The starting design is a 64-residue minibinder that lays its second and third helices against a mostly helical surface of the bacterial ribonuclease VapC. The structures and effects reported here all come from computation, not from measurement.

Target sequence: MKNNSLIYLLDTNVCIMYLKGKSLSINHHLDNLEPEKIAVCSVVKAELFYGSMRSNNLQKAIAVQKIFIEQFVSLPFDDECAENYGKIRADLANSGTPISSNDIQIASIALVNNLILVTHNVREFKRVKGLQIEDWEIV

Starting design: MTIEEEFAGLTPEQSLYKMNDKLAKEAIRLAQEDEDADVEVFLAYLAAAKALRAGIDYLERASQ

Predicted structure:
């Protein structure tokens, strides 16, 4: 079921920065990429919806987020991701360098689908073996 | 660039992706520029975005 054109998986903060127009670099990258190359995952969507449900204008925030999400392929945290999650979490625990459960889930989705994770949180995600990372906020 | 030039050479699936991209960019721009914009406008844009996504998904499934 994988889309052969997919290249990138966006983390939550990248999505937030784009939606709020807070990074010219992120906006430039997204505006110059074909949207069929970009995925968002269910874990990132859960985090985005948590944020919008806390908004003073939640109906508008939710609608705008859904419009944004509808551009991209949506990837689930499925059983294959769950196996990869277990391996990643055990490796990180054994090296004494844990990262959050949500971040491990995002990393597992990127690895299973052979995608580049777009994130500014390079320090933590670099701990995940085999994960390809790009940071669209650096110069 | 004209609309004809922007869509030239695209497959139907690629064209639906481009339409959805343009829709989302306009909705996001409006949300950023007009804090008081009527939520009904965004609900209308969302309905269109969902239809474009459904068309994309249909074409991708049909090509397998």
């Amino acid at each position: 079921m994988k889309n052969n054109s997919l290249i990138y998986l966006l983390d939550t903060n990248v999505c937030i920065m784009y939606l709020k127009g807070k990074s010219l670099s992120i906006n430039h990258h997204l505006d110059n990429l074909e949207p069929e190359k970009i995925a968002v995952c269910s874990v990132v969507k859960a985090e985005l919806f948590y944020g919008s449900m806390r908004s003073n204008n939640l109906q508008k925030a939710i609608a705008v987020q859904k419009i944004f999400i509808e551009q991209f392929v949506s990837l689930p945290f499925d059983d294959e991701c769950a196996e990869n999650y277990g391996k990643i979490r055990a490796d990180l625990a054994n090296s004494g360098t844990p990262i959050s459960s949500n971040d491990i889930q995002i990393a597992s989705i990127a690895l299973v689908n052979n995608l580049i994770l777009v994130t500014h949180n390079v320090r933590e995600f670099k701990r995940v073996k085999g994960l390809q990372i790009e940071d669209w906020e650096i110069v | 660039m004209t609309i004809e030039e922007e869509f030239a050479g695209l497959t139907p699936e690629q064209s639906l992706y481009k339409m959805n991209d343009k829709l989302a960019k306009e909705a996001i721009r409006l949300a950023q520029e007009d804090e008081d914009a009527d939520v009904e406008v965004f609900l209308a844009y969302l309905a269109a975005a969902k239809a474009l996504r459904a068309g994309i998904d249909y074409l991708e499934r049909a090509s397998q």

From helix 2, the binder's Ile28 packs against the target's Tyr18, Leu19 and Phe68, while its Lys25 forms a salt bridge with the target's Asp31. From helix 3, the binder's Phe42, Tyr45 and Leu46 cover the target helix that carries Val64 and Ile67. The binder's Asn20, Gln32 and Arg53 hydrogen-bond to the target backbone. This design is the current lead until a mutant improves on it.

L43E changes a helix 3 leucine that only grazes the target's Ala63. The modelled interaction is essentially unchanged, and the mutation is not kept. Glu43 brushes the target's Gln59 and Ala63, so the position probably lies far enough out on the rim to accept a charge.

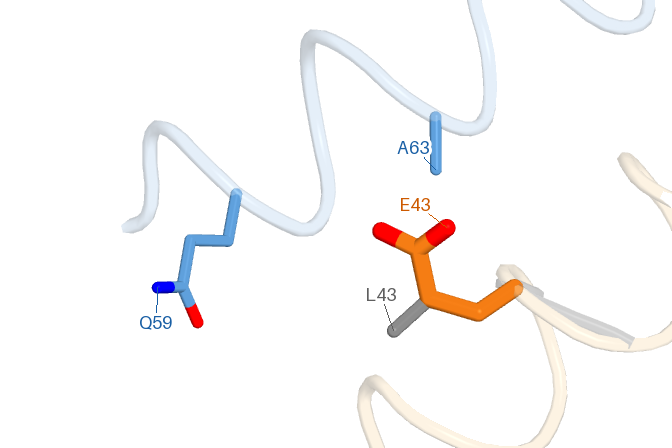
L43E beside the target's Gln59 and Ala63, with the old side chain in gray, the new one in orange and target residues in blue. Here and below, any dashes link polar atoms that lie close in one sampled model; the discussion ignores those that don't recur across predictions.

I28V shortens the helix 2 residue that rests on the target's Tyr18, Leu19 and Phe68. The modelled interaction gets weaker. Val28 keeps the first two partners but no longer reaches Phe68, and the binder's Asn20 loses its bond to the target's Glu70 backbone. One carbon fewer apparently leaves this hydrophobic patch underfilled.

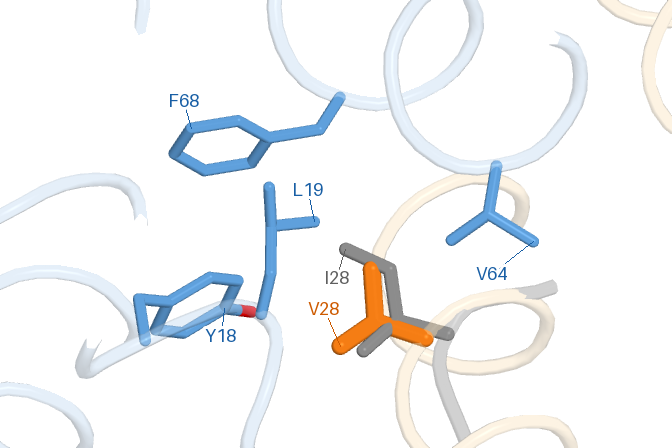
I28V with the target's Tyr18, Leu19, Val64 and Phe68.

Q32E replaces the helix 2 glutamine that hydrogen-bonds to the backbone of the target's Leu19. The modelled interaction becomes much weaker, and the mutant has no reliable placement on the target. Glutamate has nearly the same shape but cannot donate a hydrogen bond, and its negative charge is likely unwelcome beside backbone carbonyl oxygens.

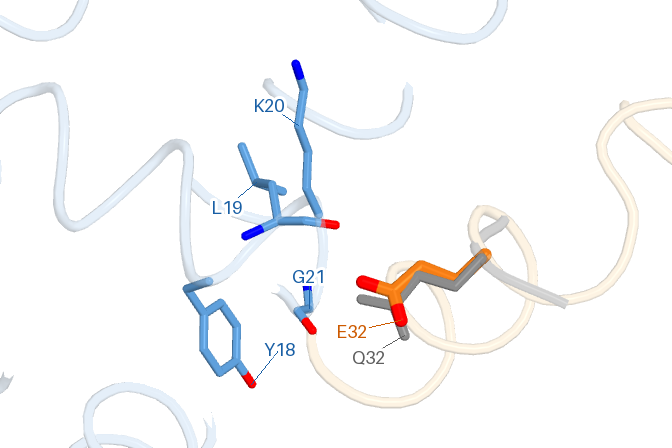
Q32E laid onto the earlier design's pose, near the target's Tyr18, Leu19, Lys20 and Gly21.

D21N+L46A alters a helix 2 aspartate lying on the target's Pro35 and a helix 3 leucine lying on its Lys66 and Ile67. Together they strengthen the modelled interaction, and this mutant becomes the current lead. Asn21 stays on Pro35 and adds a hydrogen bond to the target's Gln71, while Ala46 touches the target's Ala63 and Ile67. Removing a negative charge near the target's Asp31 and Glu36 may help, but the two mutations cannot be judged separately.

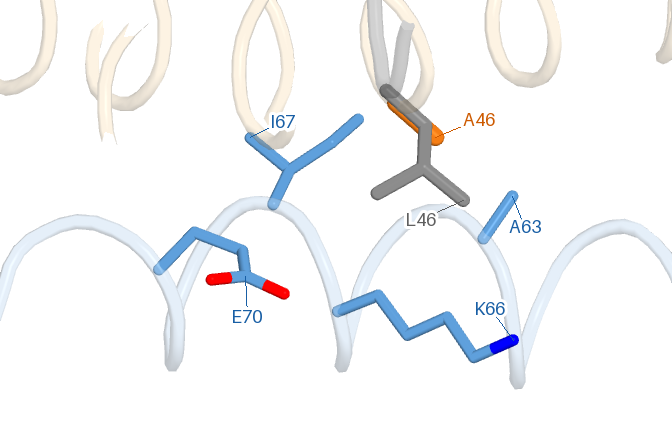
L46A with the target's Ala63, Lys66, Ile67 and Glu70.

E35R+L43F pairs a change at a loop glutamate, whose backbone hydrogen-bonds to the target's Lys60, with one at the leucine skimming the target's Gln59 and Ala63. The result is a far weaker modelled interaction. Phe43 packs on Gln59 and Lys60, but Arg35 finds no lasting partner, and the binder's Tyr17 and Asn20 lose their contacts at the other end of the interface. Added bulk or a positive charge near Lys60 may shift the whole binder.

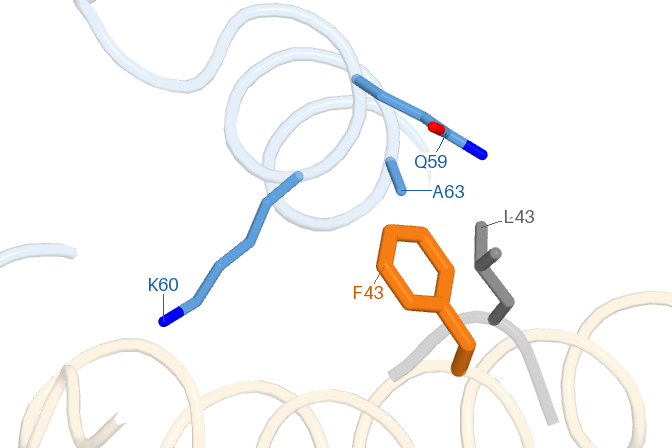
L43F with the target's Gln59, Lys60 and Ala63, the old binder laid onto the new pose.

N20R+N21G exchanges neighboring helix 2 asparagines, the first bonded to the backbone of the target's Glu70 and the second contacting its Pro35 and Gln71. This weakens the modelled interaction. Arg20 bonds to the backbone of both Glu70 and Gln71, but Gly21 gives up Pro35, and the binder's Tyr17 and Tyr45 lose their packing. The extra bonding apparently does not repay those losses.

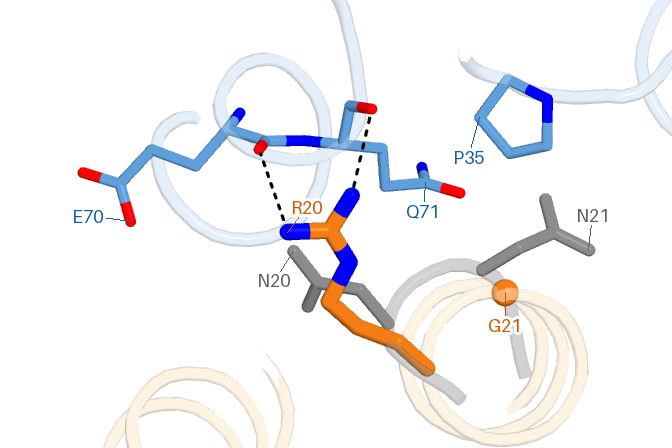
N20R+N21G with the target's Pro35, Glu70 and Gln71.

Y17W enlarges the helix 2 ring that lies against the target's Pro35 and Glu36. The modelled interaction is weaker than in the current lead. Trp17 leaves both partners and makes only glancing contact with the target's Glu70 and Gln71, suggesting that the larger ring does not fit where tyrosine sits.

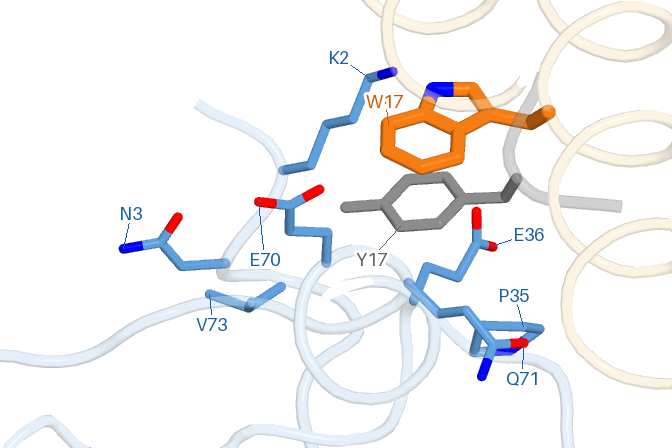
Y17W among target residues including Pro35, Glu36, Glu70 and Gln71.

Y17L+F42L puts leucine in place of that same tyrosine and of the helix 3 phenylalanine on the target's Lys60 and Val64. The pair gives a weaker modelled interaction. Leu17 keeps only the target's Glu36, and Leu42 only its Lys60. Leucine seems to lack the reach of a ring, although either site could account for the decline.

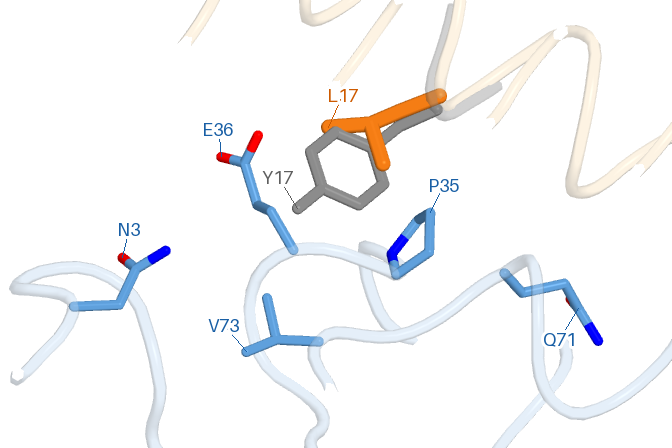
Y17L with the target's Asn3, Pro35, Glu36, Gln71 and Val73.

N21Q lengthens the binder amide that packs on the target's Pro35 and bonds to its Gln71. The modelled interaction gets stronger, making this mutant the current lead. Gln21 retains Pro35 and now hydrogen-bonds to the backbone of the target's Leu30 and Leu33, which the extra methylene probably brings within reach. The binder's Arg53 also recovers backbone bonds to the target's Glu70 and Gln71 that were lost with D21N+L46A.

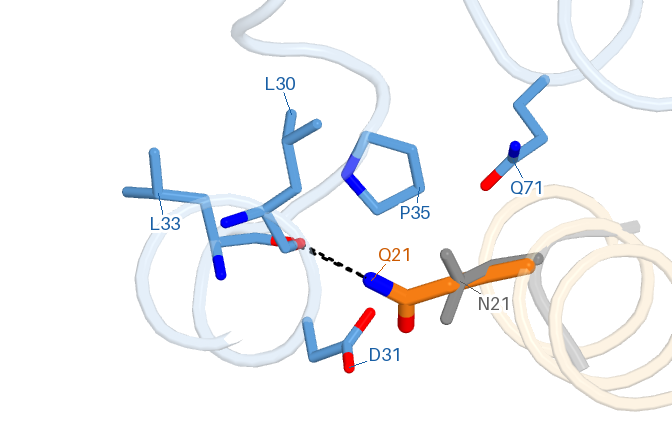
N21Q with the target's Leu30, Asp31, Leu33, Pro35 and Gln71.

A37V+A46L changes a loop alanine with no consistent target contact and restores leucine at position 46, where alanine touches the target's Ile67. A stronger modelled interaction follows, and both mutations pass into the current lead. Leu46 again spans the target's Lys66 and Ile67, a plausible source of the gain, though an indirect effect of Val37 is not excluded. Val37 itself stays clear of the target, and the binder's Glu35 loses its backbone bond to the target's Lys60.

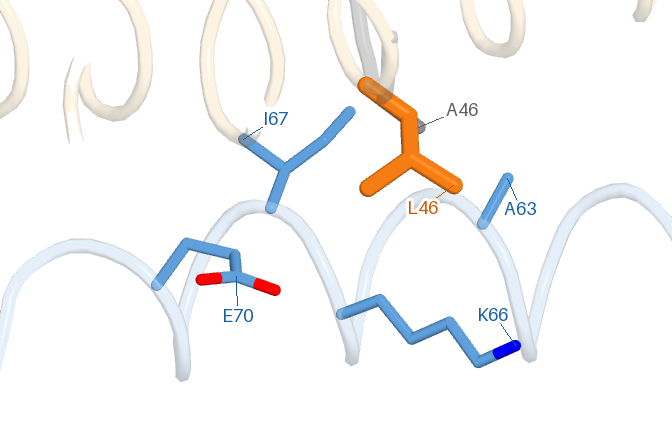
A46L with the target's Ala63, Lys66, Ile67 and Glu70.

Q21G+F42Y removes the binder side chain that contacts the target's Leu30, Leu33 and Pro35, and adds a hydroxyl to the ring on the target's Lys60 and Val64. The modelled interaction holds about level, so the current lead stands. Tyr42 preserves the ring's packing, whereas Gly21 hardly meets the target. The contacts do not explain why losing the glutamine's bonds costs so little; they may be dispensable here, or tyrosine may compensate.

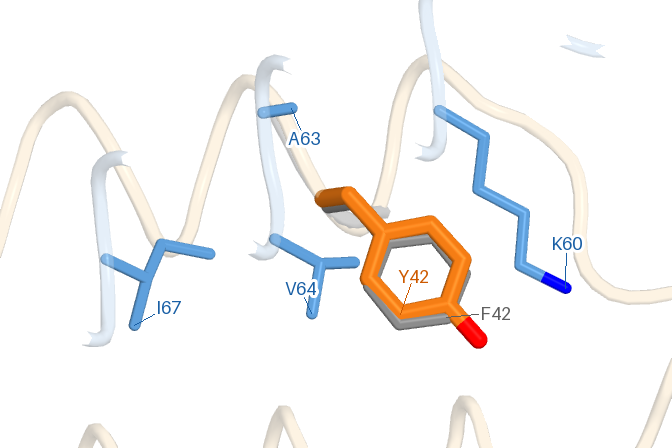
F42Y with the target's Lys60, Ala63, Val64 and Ile67.

Q32M+K50R replaces the binder glutamine, now bonded to the backbone of the target's Tyr18 and Leu19 and resting on its Lys20, along with a helix 3 lysine close to the target's Lys66. The modelled interaction weakens sharply, and no dependable pose emerges. Methionine cannot donate the amide's hydrogen bonds, and arginine keeps a positive charge at a position near Lys66. The result with Q32E makes position 32 the likelier cause.

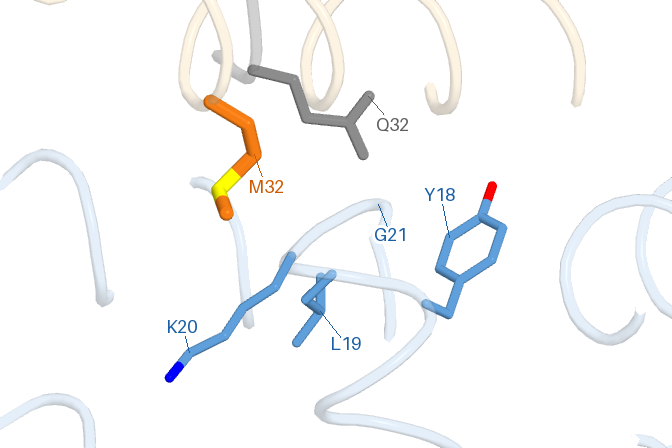
Q32M with the target's Tyr18, Leu19, Lys20 and Gly21.

I28F+Q32S enlarges the binder residue on the target's Tyr18, Leu19 and Phe68 while shortening the same backbone-bonded glutamine. Here the modelled interaction gets weaker. Phe28 keeps the patch and adds the target's Val64, but Ser32 makes no stable contact, and the binder's Ala24 and Ala31 lose packing. Serine is probably too short, and the ring may crowd its neighbors. A pose survives, so missing hydrogen bonds at position 32 may not fully explain the larger losses with glutamate and methionine.

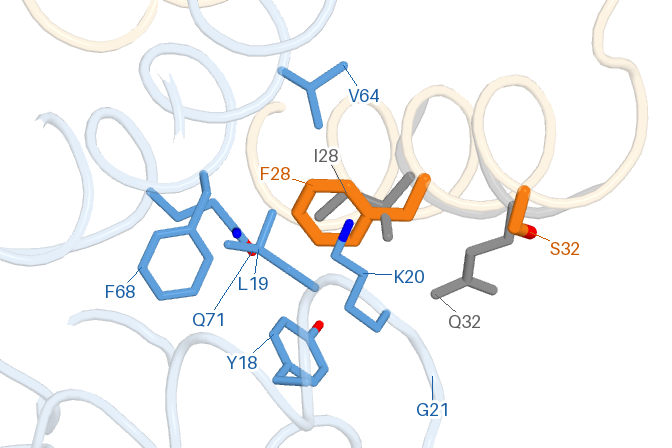
I28F+Q32S with target residues including Tyr18, Leu19, Lys20, Val64 and Phe68.

A49N+R53K alters two helix 3 residues that pack on the target's Glu70, with the arginine also bonding to the backbone of the target's Glu70, Gln71 and Phe72. A large drop in the modelled interaction results. Asn49 only brushes the target's Ile67 and Lys53 its Glu70, while the binder's Tyr17 and Asn20 lose their contacts. Lysine keeps the charge but likely cannot reproduce arginine's spread of hydrogen-bond donors; the bulkier Asn49 may also interfere.

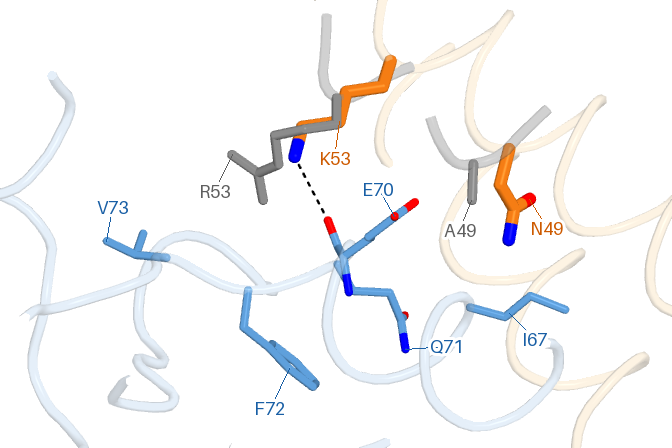
A49N+R53K with the target's Ile67, Glu70, Gln71, Phe72 and Val73.

A31R+R53Q changes that arginine together with a helix 2 alanine tucked against the target's Val64. The modelled interaction is far weaker, leaving the binder's position uncertain. A long, charged side chain probably fits poorly against Val64, and glutamine lacks arginine's reach and charge at position 53. Either could be responsible.

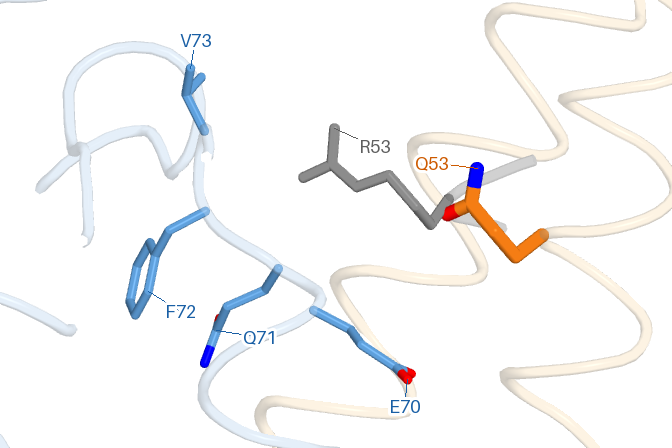
R53Q with the target's Glu70, Gln71, Phe72 and Val73.

R61V replaces a helix 3 arginine that has no persistent contact with the target. There is no appreciable change in the modelled interaction, and the mutation is set aside. Val61 makes no lasting contact either, as expected for a position outside the interface.

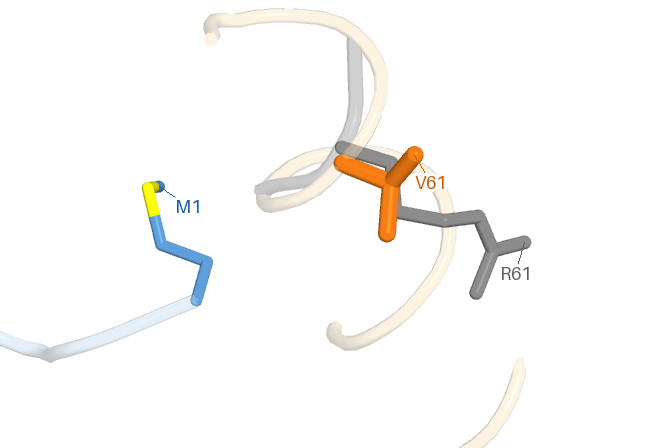
R61V with the target's Met1.

Q14H+L46Y changes a helix 2 glutamine that grazes the target's Glu36 and the binder leucine on the target's Lys66 and Ile67. The modelled interaction gets much weaker. His14 hydrogen-bonds to Glu36, and Tyr46 keeps the leucine's partners while bonding to the target's Glu70, but the binder's Tyr17, Asn20 and Tyr45 lose established contacts. The new bonds may come at the price of a poorer overall fit, perhaps because of the larger ring at position 46.

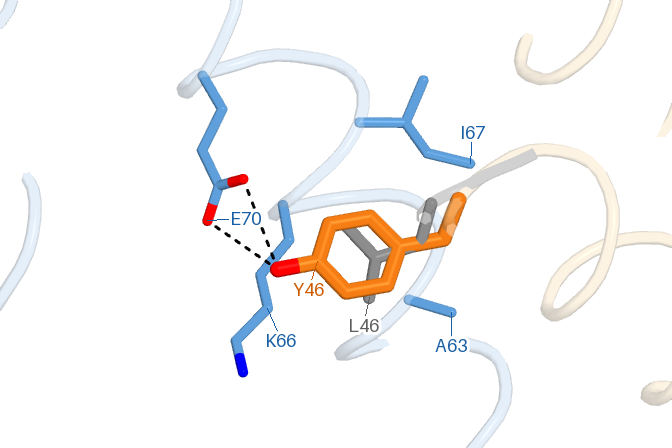
L46Y with the target's Ala63, Lys66, Ile67 and Glu70.

Y17H+F42V shrinks the binder side chains that lie on the target's Pro35 and Glu36 and on its Lys60 and Val64, respectively. The pair greatly weakens the modelled interaction. His17 loses Pro35, Val42 trades Val64 for the target's Ala63, and the binder's Ala31 and Tyr45 lose their packing. The binder loop gains contacts with Lys60, but these apparently cannot replace the hydrophobic coverage.

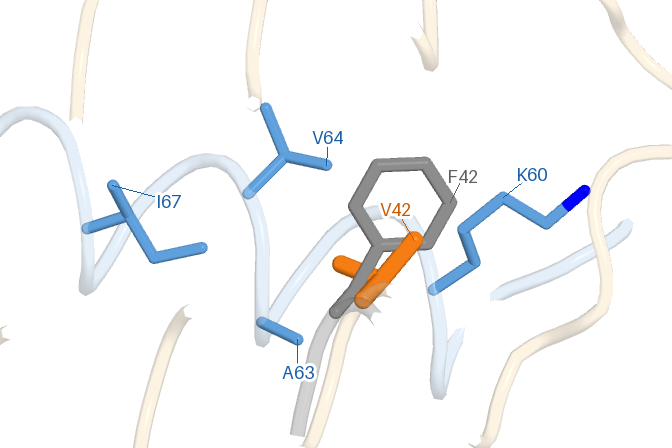
F42V with the target's Lys60, Ala63, Val64 and Ile67.

The best design overall is the one produced by A37V+A46L. It differs from the start only by D21Q+A37V, yet its modelled interaction is far stronger and its interface is predicted with confidence.

Final design: MTIEEEFAGLTPEQSLYKMNQKLAKEAIRLAQEDEDVDVEVFLAYLAAAKALRAGIDYLERASQ

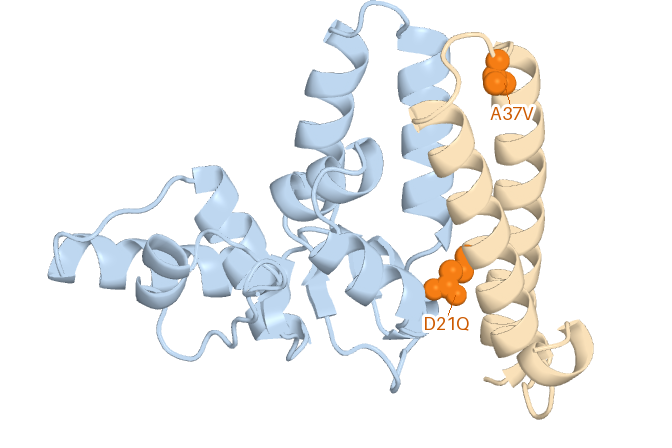
The whole final complex, with the target in pale blue, the binder in pale orange and side chains that differ from the start as orange spheres.

For this target, the predictions favor a closely fitted hydrophobic center. The binder's Ile28 covers the target's Tyr18, Leu19 and Phe68, a phenylalanine or possibly tyrosine at binder position 42 covers the target's Lys60 and Val64, and the binder's Leu46 spans the target's Lys66 and Ile67. Alanine appears to suit the close approaches at binder positions 31 and 49, and tyrosine is the preferred residue at position 17, against the target's Pro35.

Around this center, the predictions favor hydrogen-bond donors long enough to reach the target backbone: the binder's Gln32 for the target's Tyr18 and Leu19, and its Arg53 for the target's Glu70 through Phe72. Glutamine also outperforms asparagine at binder position 21, though it seems less essential. Binder position 43 accepts glutamate and position 61 accepts valine with little effect. The predictions disfavor an acid at position 32, a shorter side chain at 28, tryptophan at 17, and new contacts gained at the expense of the existing fit. Small aliphatic residues at 42 and replacements for Arg53 also look unfavorable, although that evidence comes only from paired mutations.